# Substitutions at an antibody interface with a 10 kDa chaperonin

The target was the 10 kDa chaperonin from Caudoviricetes.

Target sequence: MQTYIANPVRVSATRIVDVGMTAEESPSGRMVTPLALEDGTNFVADSGMTARYFPQAGDYLVIQEDGYQYLNPREVFERKYRLLVLTDADALADLKGEPRPDNPTS

Starting antibody Fv: VH: QVQLVQSGAEVKKPGASVKVSCKASGYTFTDYYINWMRQAPGQGLEWMGWIKVKFGPTKYADKFQGRVTFTLDTSISTAYMELSRLRSDDTAVYYCARIDDEPQAADYWGQGTLVTVSS VL: DVVMTQSPLSLPVTLGQPASISCRSSQSLDNSPFPTSLHWYLQKPGQSPQLLIYKISNRASGVPDRFSGSGSGTDFTLKISRVEAEDVGVYYCMQFTISSVTFGQGTKLEIK

Predicted starting complex, target first:
Amino acid sequence: MQTYIANPVRVSATRIVDVGMTAEESPSGRMVTPLALEDGTNFVADSGMTARYFPQAGDYLVIQEDGYQYLNPREVFERKYRLLVLTDADALADLKGEPRPDNPTS
Amino acid sequence: QVQLVQSGAEVKKPGASVKVSCKASGYTFTDYYINWMRQAPGQGLEWMGWIKVKFGPTKYADKFQGRVTFTLDTSISTAYMELSRLRSDDTAVYYCARIDDEPQAADYWGQGTLVTVSS
Amino acid sequence: DVVMTQSPLSLPVTLGQPASISCRSSQSLDNSPFPTSLHWYLQKPGQSPQLLIYKISNRASGVPDRFSGSGSGTDFTLKISRVEAEDVGVYYCMQFTISSVTFGQGTKLEIK
Repeated sequence: MQTYIANPVRVSATRIVDVGMTAEESPSGRMVTPLALEDGTNFVADSGMTARYFPQAGDYLVIQEDGYQYLNPREVFERKYRLLVLTDADALADLKGEPRPDNPTS
Repeated sequence: QVQLVQSGAEVKKPGASVKVSCKASGYTFTDYYINWMRQAPGQGLEWMGWIKVKFGPTKYADKFQGRVTFTLDTSISTAYMELSRLRSDDTAVYYCARIDDEPQAADYWGQGTLVTVSS
Repeated sequence: DVVMTQSPLSLPVTLGQPASISCRSSQSLDNSPFPTSLHWYLQKPGQSPQLLIYKISNRASGVPDRFSGSGSGTDFTLKISRVEAEDVGVYYCMQFTISSVTFGQGTKLEIK
């Protein structure tokens, strides 16, 4: 058995500030859960996104670079991710032709 | 047949807490939300919040945030509402009601629990 | 919060005559892509509230067809085509949005 380490990943995320009751979307008939986001927009979570847990205010909507979207409990997200701020290390990696590291705020 | 049966009337002093139970029967308890409302004597209905029985997330009306707690005991299909730091204007009949995802309407209500707060 | 304002607050009606109750929201309840969650309840004397109309215009099971609901945006109406003695009680509108769940103040319907 060999040991592997994952490459860093970047995601876009916003905090959920309010959660509505699950509702039927018209005209599709889909059962979705409306979310109010910290950036002032609304989002509808499909049934797959809420099948294994139901979100609360303070949780996160996460969007991967490939466009995949999921919900993450606050504690789980904040343990796994940090806010990305471009640093001198990022600039140095670019100069060397290397991948940028994912860095938290300085 | 669907029923929601609430605990009996309570008399409390200001500063105390009250815990009202709501026992559900006749349906799959985990498929629904439980909403709590209250009605002060001679007044209208006021929404206090909901709990989604599956997984247990809660939402509280801003007026009650920090004073109200919703809990569940799914083994006996029962929901609870606890209101703390009671004051005289908390005197009301407290209702539980179930709400389905569709149509998001409270179709079955408990009989109500009178809570009287007086010195 | 969305404020729901009912009018009238007191509604004396002669048996057999029509009745109309207005419910107005402080902001639009148009919630595309979701149908508007605006519901009507009747609380008969000494009873818990019971659902009459859900999502503006749909009658709940067992509700007579003399009850109808309509409206959009900020203005909603419950109508009773011919009032019967059993219709006495307090009528409430109720709305759901993401941020707010609120009732109107109630309309007490009485027979003259």

All structures and binding effects described here were computed, not measured.

## CDR-L3 and the heavy chain near target M21

Trial 1 paired H:E102→N in CDR-H3 with L:I98→T in CDR-L3 (H: and L: mark the antibody chains, each numbered sequentially; target residues have no prefix). Introduced into this binder, the pair was a neutral change for predicted binding. H:N102 replaced a like-charge encounter with E24 by a hydrogen bond and reached M31. The smaller L:T98 kept P34 but lost D18 and N42, so a gain and a loss may have cancelled. The starting design remained the running best.

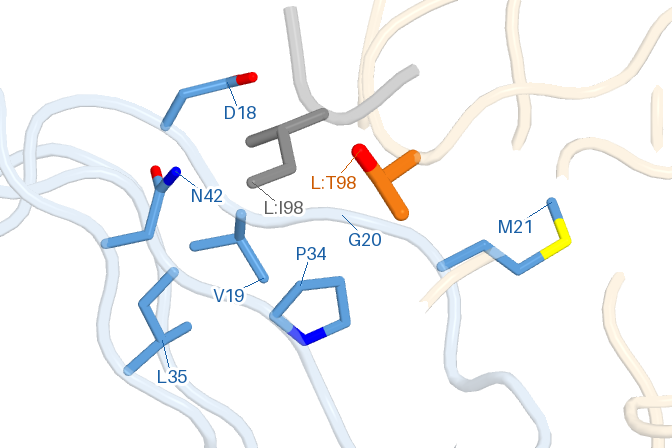
L:I98→T, with the old side chain in gray, the new in orange, and target residues including D18, P34 and N42 in blue. These views use one predicted model apiece and draw its polar contacts as dashes; the discussion ignores those that don't recur across predictions.

In trial 2, L:I98→K weakened predicted binding. Isoleucine had rested against D18, P34 and N42, whereas the lysine could not be placed reliably. A flexible, charged side chain may suit this partly nonpolar patch poorly, despite the acidic D18. It was not kept.

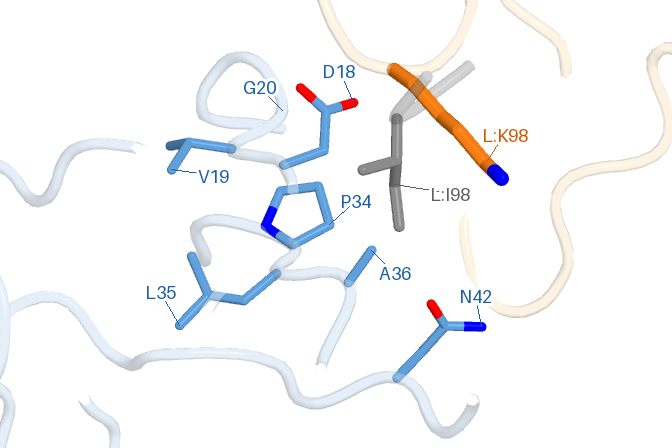
L:I98→K near target D18, P34 and N42.

Trial 3 made H:N35→H in CDR-H1. According to the structural model, it left binding to the target unaffected. Asparagine had only grazed M21 and histidine lay against it, but the closer contact brought no evident benefit, and H:N35 stayed.

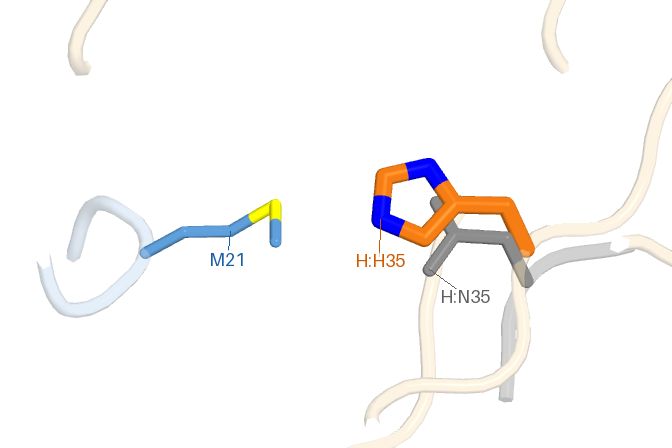
H:N35→H beside target M21.

What L:F96→Y did in trial 4, basically, was leave predicted binding as it was. The CDR-L3 ring still met M21, adding contact with G20 and a hydrogen bond to the M21 backbone. A hydroxyl must give up water to make such a bond, which may have offset the gain. The running best was unchanged.

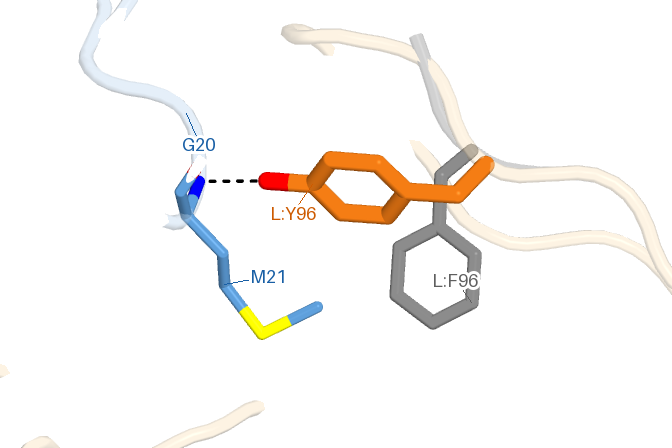
L:F96→Y beside target G20 and M21.

## CDR-H2, CDR-H3 and the target backbone

Trial 5 combined H:P57→N in CDR-H2 with H:I99→Y in CDR-H3. Together they were a large improvement for predicted binding. Both kept the old contacts, H:N57 with F54 and H:Y99 with M21. Asparagine added hydrogen bonds to the backbone of F54 and P55, and tyrosine to that of T22, bonds that proline and isoleucine side chains cannot make. Elsewhere, L:K55 formed a salt bridge with E24, and H:E102 no longer sat close to that acid.

Adding polar bonds while preserving packing probably helped, though neither substitution could be credited alone. This variant became the running best.

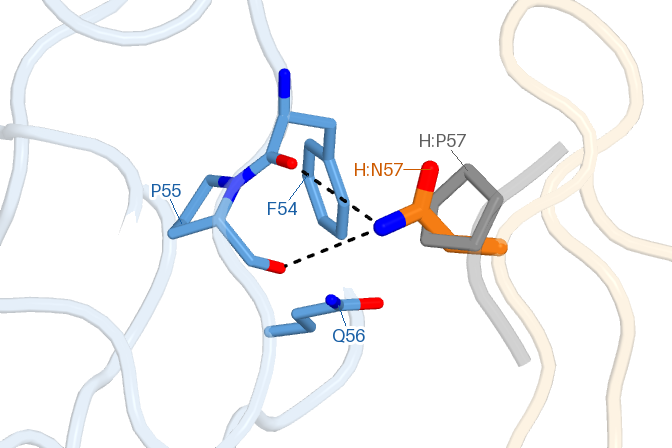
H:P57→N with target F54, P55 and Q56.

## Around target D18 and CDR-L1

In trial 6, H:D101→N with L:I98→W weakened predicted binding. In CDR-H3, H:N101 kept M31 but lost T22. The bulky L:W98 retained P34 and N42 while trading D18 and V19 for G20, L35 and A36. Either the loss at T22 or the shifted light-chain packing could have been responsible, and neither substitution was kept.

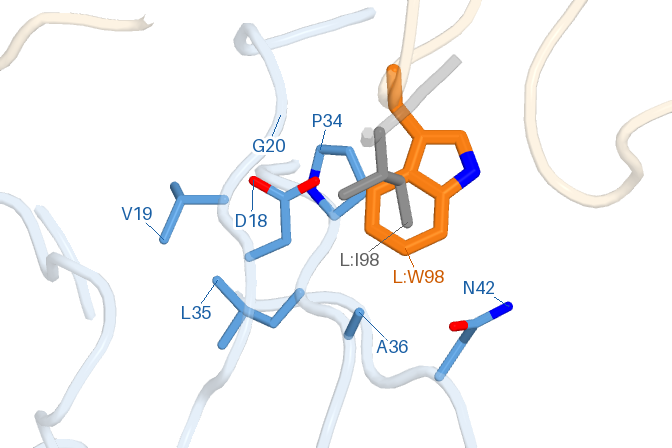
L:I98→W among target D18, V19, G20, P34, L35, A36 and N42.

Trial 7 brought L:F34→Y and L:I98→E. According to the model, they greatly decreased binding to the target. L:F34 in CDR-L1 had touched P34 and V44, and L:I98 had covered D18, V19, P34 and N42. The variant's pose was too uncertain to supply new contacts. Glutamate near D18 might have been repelled, but its effect could not be separated from the tyrosine's. Both were dropped.

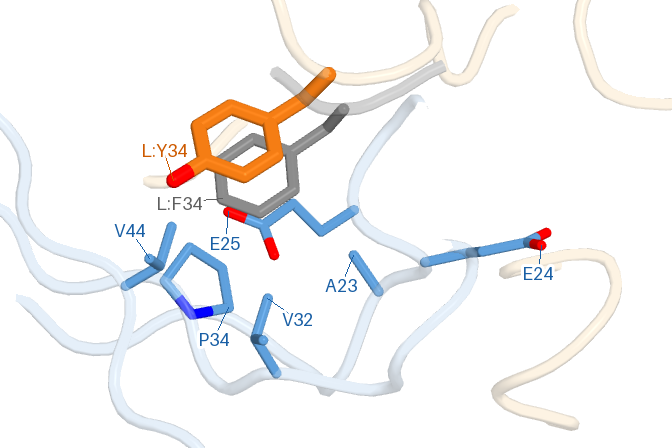
L:F34→Y laid onto the earlier design's pose, near target E25, V32, P34 and V44.

What H:K59→L and L:P33→R did in trial 8 was sharply reduce predicted binding. Leucine removed the CDR-H2 salt bridge to D18 and only brushed D18 and V19. Where proline had made glancing contacts, L:R33 gained a salt bridge to E25 and a backbone hydrogen bond with S26, but also approached the positive R30. The lost bridge, the new repulsion or both plausibly outweighed these gains, and the running best stood.

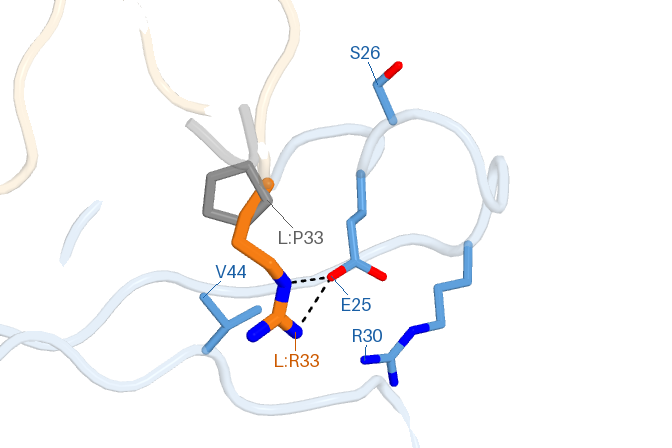
L:P33→R with target E25, S26, R30 and V44.

## The loops along target M21 to E24

Introduced in trial 9, H:E102→K was an improvement for predicted binding. Neither side chain held a stable contact with the target, so contacts did not explain the result. Reversing the charge in the neighbourhood of E24 may have helped at longer range. H:K102 joined the running best.

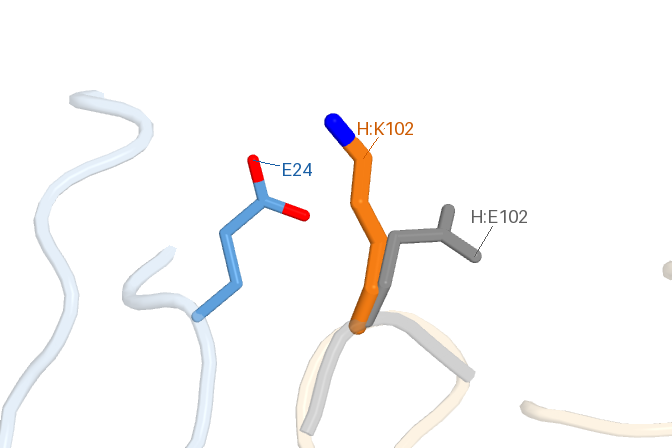
H:E102→K and target E24.

In trial 10, H:Y99→H weakened predicted binding. Histidine still lay against M21 but lost the hydrogen bond to the T22 backbone, which the original isoleucine had also lacked. This suggested that tyrosine's value lay in reaching both partners, and it was retained.

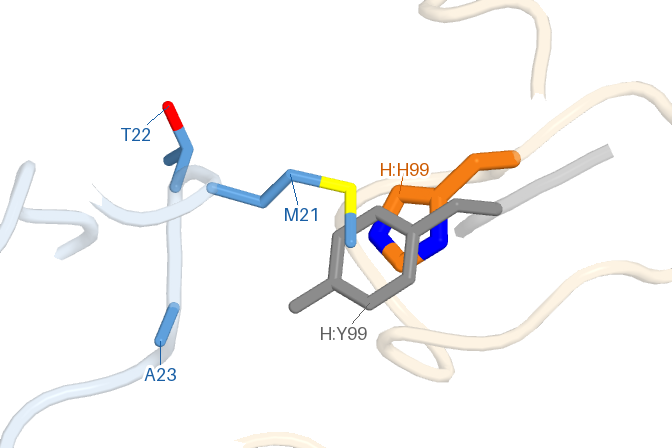
H:Y99→H beside target M21, T22 and A23.

Trial 11 paired H:Y33→S in CDR-H1 with L:P35→K in CDR-L1. According to the structural model, they greatly decreased binding. Tyrosine had covered M21 and hydrogen-bonded to T22, while serine scarcely reached M21. L:K35 exchanged proline's contacts with A23 and V32 for E24 and S26, including a salt bridge to E24. That bridge apparently could not make up for the lost packing, and the pair was discarded.

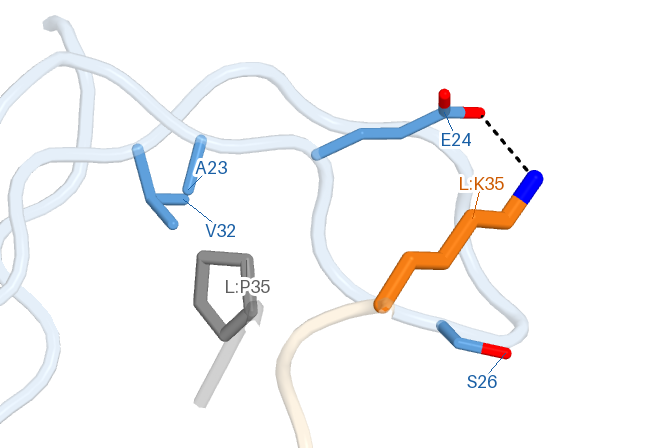
L:P35→K with target A23, E24, S26 and V32.

What H:D101→P did in trial 12, basically, was leave modelled binding where it stood. Proline kept T22, gave up M31 and gained a backbone hydrogen bond with E24. Its neighbour H:K102 picked up M31 and a salt bridge to E24, while H:N57 lost its bond to P55. The exchanges seemed to balance, and H:D101 stayed.

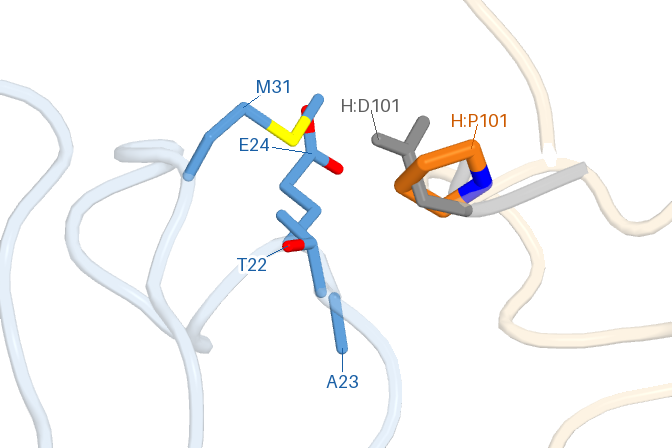
H:D101→P with target T22, A23, E24 and M31.

## CDR-H1 and CDR-H2 between target M21 and F54

Introduced together in trial 13, H:W50→F and H:K52→E were a setback for predicted binding. The smaller ring of H:F50 kept M21 but lost G20, while H:E52 lay against F54 as lysine had. This trial alone could not distinguish the effect of ring size from that of charge reversal. Neither CDR-H2 substitution was carried forward.

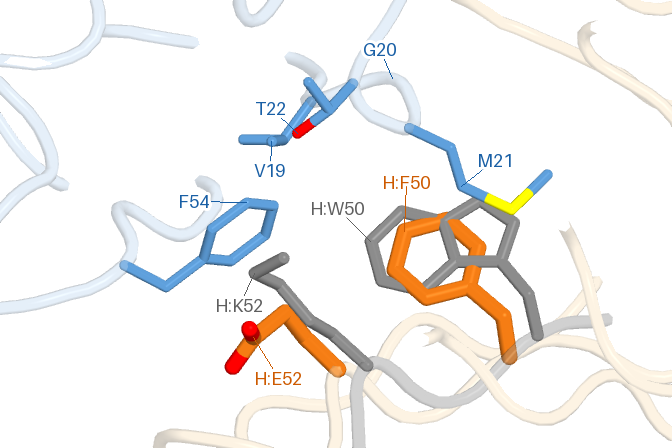
H:W50→F and H:K52→E near target G20, M21 and F54.

In trial 14, H:Y33→N with H:K52→M greatly weakened predicted binding. Methionine preserved the F54 contact, but asparagine hardly met M21 and made no bonds to T22. As in trial 11, removing the aromatic ring was a plausible cause, although both trials included a second substitution. The running best was unchanged.

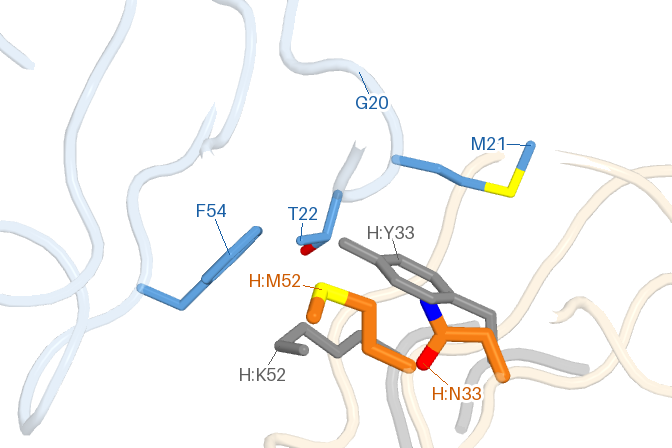
H:Y33→N and H:K52→M near target M21, T22 and F54.

Trial 15 made H:W50→F alone. According to the model, it decreased binding to the target. Contact with M21 again survived while that with G20 disappeared, suggesting that tryptophan's broader ring covered this surface better. This substitution could therefore have accounted for the setback in trial 13, leaving the effect of H:K52→E unresolved. H:W50 stayed.

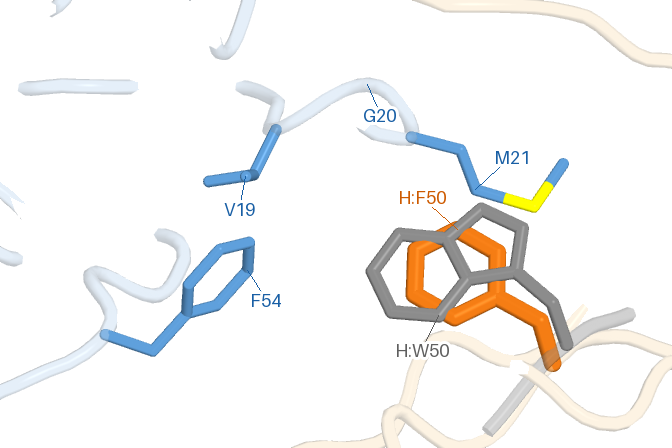
H:W50→F with target V19, G20, M21 and F54.

## CDR-H3 and its neighbouring loops

What H:Y99→E and L:P33→L did in trial 16 was greatly reduce predicted binding. Glutamate still touched M21 but lost the T22 backbone bond, and H:D101 also lost T22. L:L33 merely skimmed E25, N42 and V44, where proline had held no lasting contact. Replacing a ring with a charge beside nonpolar M21 was probably costly, though it was not tested alone. Neither substitution was kept.

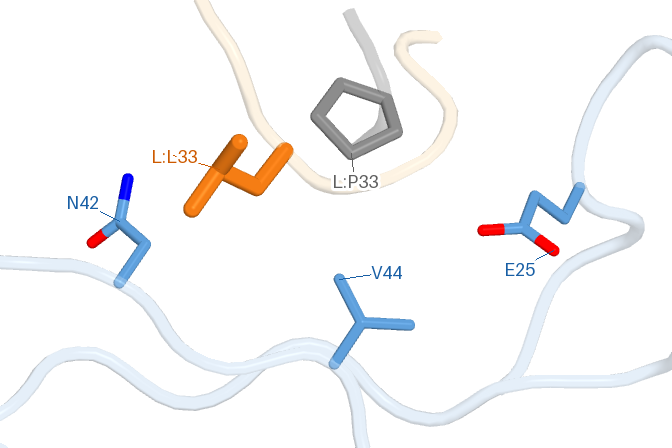
L:P33→L near target E25, N42 and V44.

Introduced in trial 17, H:Q104→K was a large setback for predicted binding. Lysine kept glutamine's contact with A23, touched E24 and hydrogen-bonded to its backbone, so the contacts did not account for the loss. One possibility was that the charge became partly buried without a salt bridge to compensate. H:Q104 was retained.

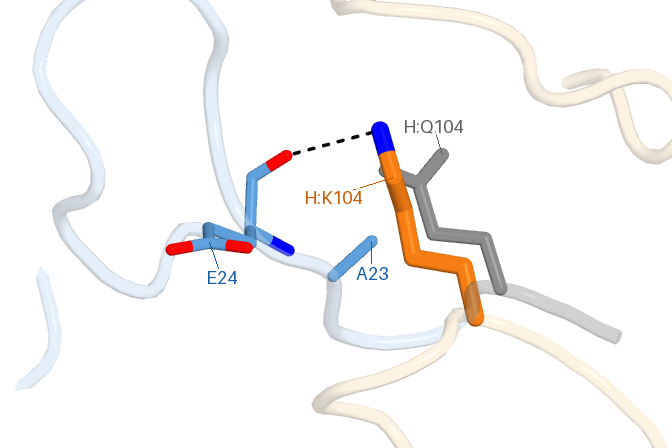
H:Q104→K beside target A23 and E24.

In trial 18, H:Y33→F with H:A106→F improved predicted binding. H:F33 gave up tyrosine's hydrogen bonds to T22 but nestled against M21, T22 and F54. H:F106 in CDR-H3 just reached M21, whereas alanine had made no consistent contact. Neither substitution was isolated, but alongside trials 11 and 14, the result suggested that the ring of H:Y33 mattered more than its hydroxyl. Both entered the running best.

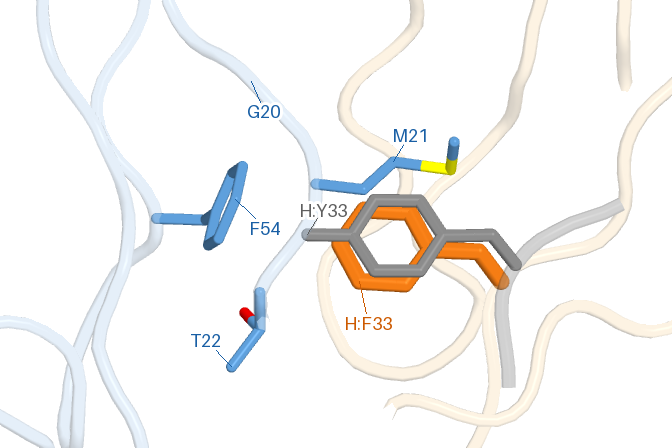
H:Y33→F with target G20, M21, T22 and F54.

## The interface as a whole

The trial 18 variant was the best overall, with a confidently modelled interface and far better predicted binding than the start. It carried H:Y33→F, H:P57→N, H:I99→Y, H:E102→K and H:A106→F, with the light chain unchanged.

Final design: VH: QVQLVQSGAEVKKPGASVKVSCKASGYTFTDYFINWMRQAPGQGLEWMGWIKVKFGNTKYADKFQGRVTFTLDTSISTAYMELSRLRSDDTAVYYCARYDDKPQAFDYWGQGTLVTVSS VL: DVVMTQSPLSLPVTLGQPASISCRSSQSLDNSPFPTSLHWYLQKPGQSPQLLIYKISNRASGVPDRFSGSGSGTDFTLKISRVEAEDVGVYYCMQFTISSVTFGQGTKLEIK

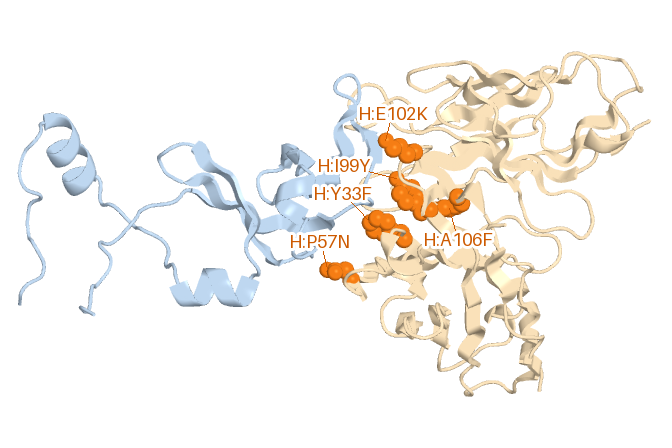
The whole final complex, with the target in pale blue, the binder in pale orange and the side chains that differ from the start as orange spheres.

The predictions favored aromatic side chains around target M21: phenylalanine at H:33, the broad tryptophan at H:50, and tyrosine at H:99, which also reached the T22 backbone. Around F54, the best design combined packing by H:K52 and H:F55 with a backbone hydrogen bond from the small, polar H:N57. Nonpolar L:F34 and L:I98 covered the patch around target P34. Lysines suited particular sites near the target's acids, with H:K59 bridging to D18, L:K55 bridging to E24 and H:K102 perhaps acting from a distance, while H:104 did better as neutral glutamine.

The predictions argued against a smaller ring at H:50, histidine at H:99 and lysine at L:98 or H:104. With less certainty, because the substitutions came in pairs, they also argued against small polar residues at H:33, acids at H:99 or L:98, and giving up the D18 salt bridge. Overall, they favored adding polar bonds where the packing around M21, F54 and P34 stayed intact.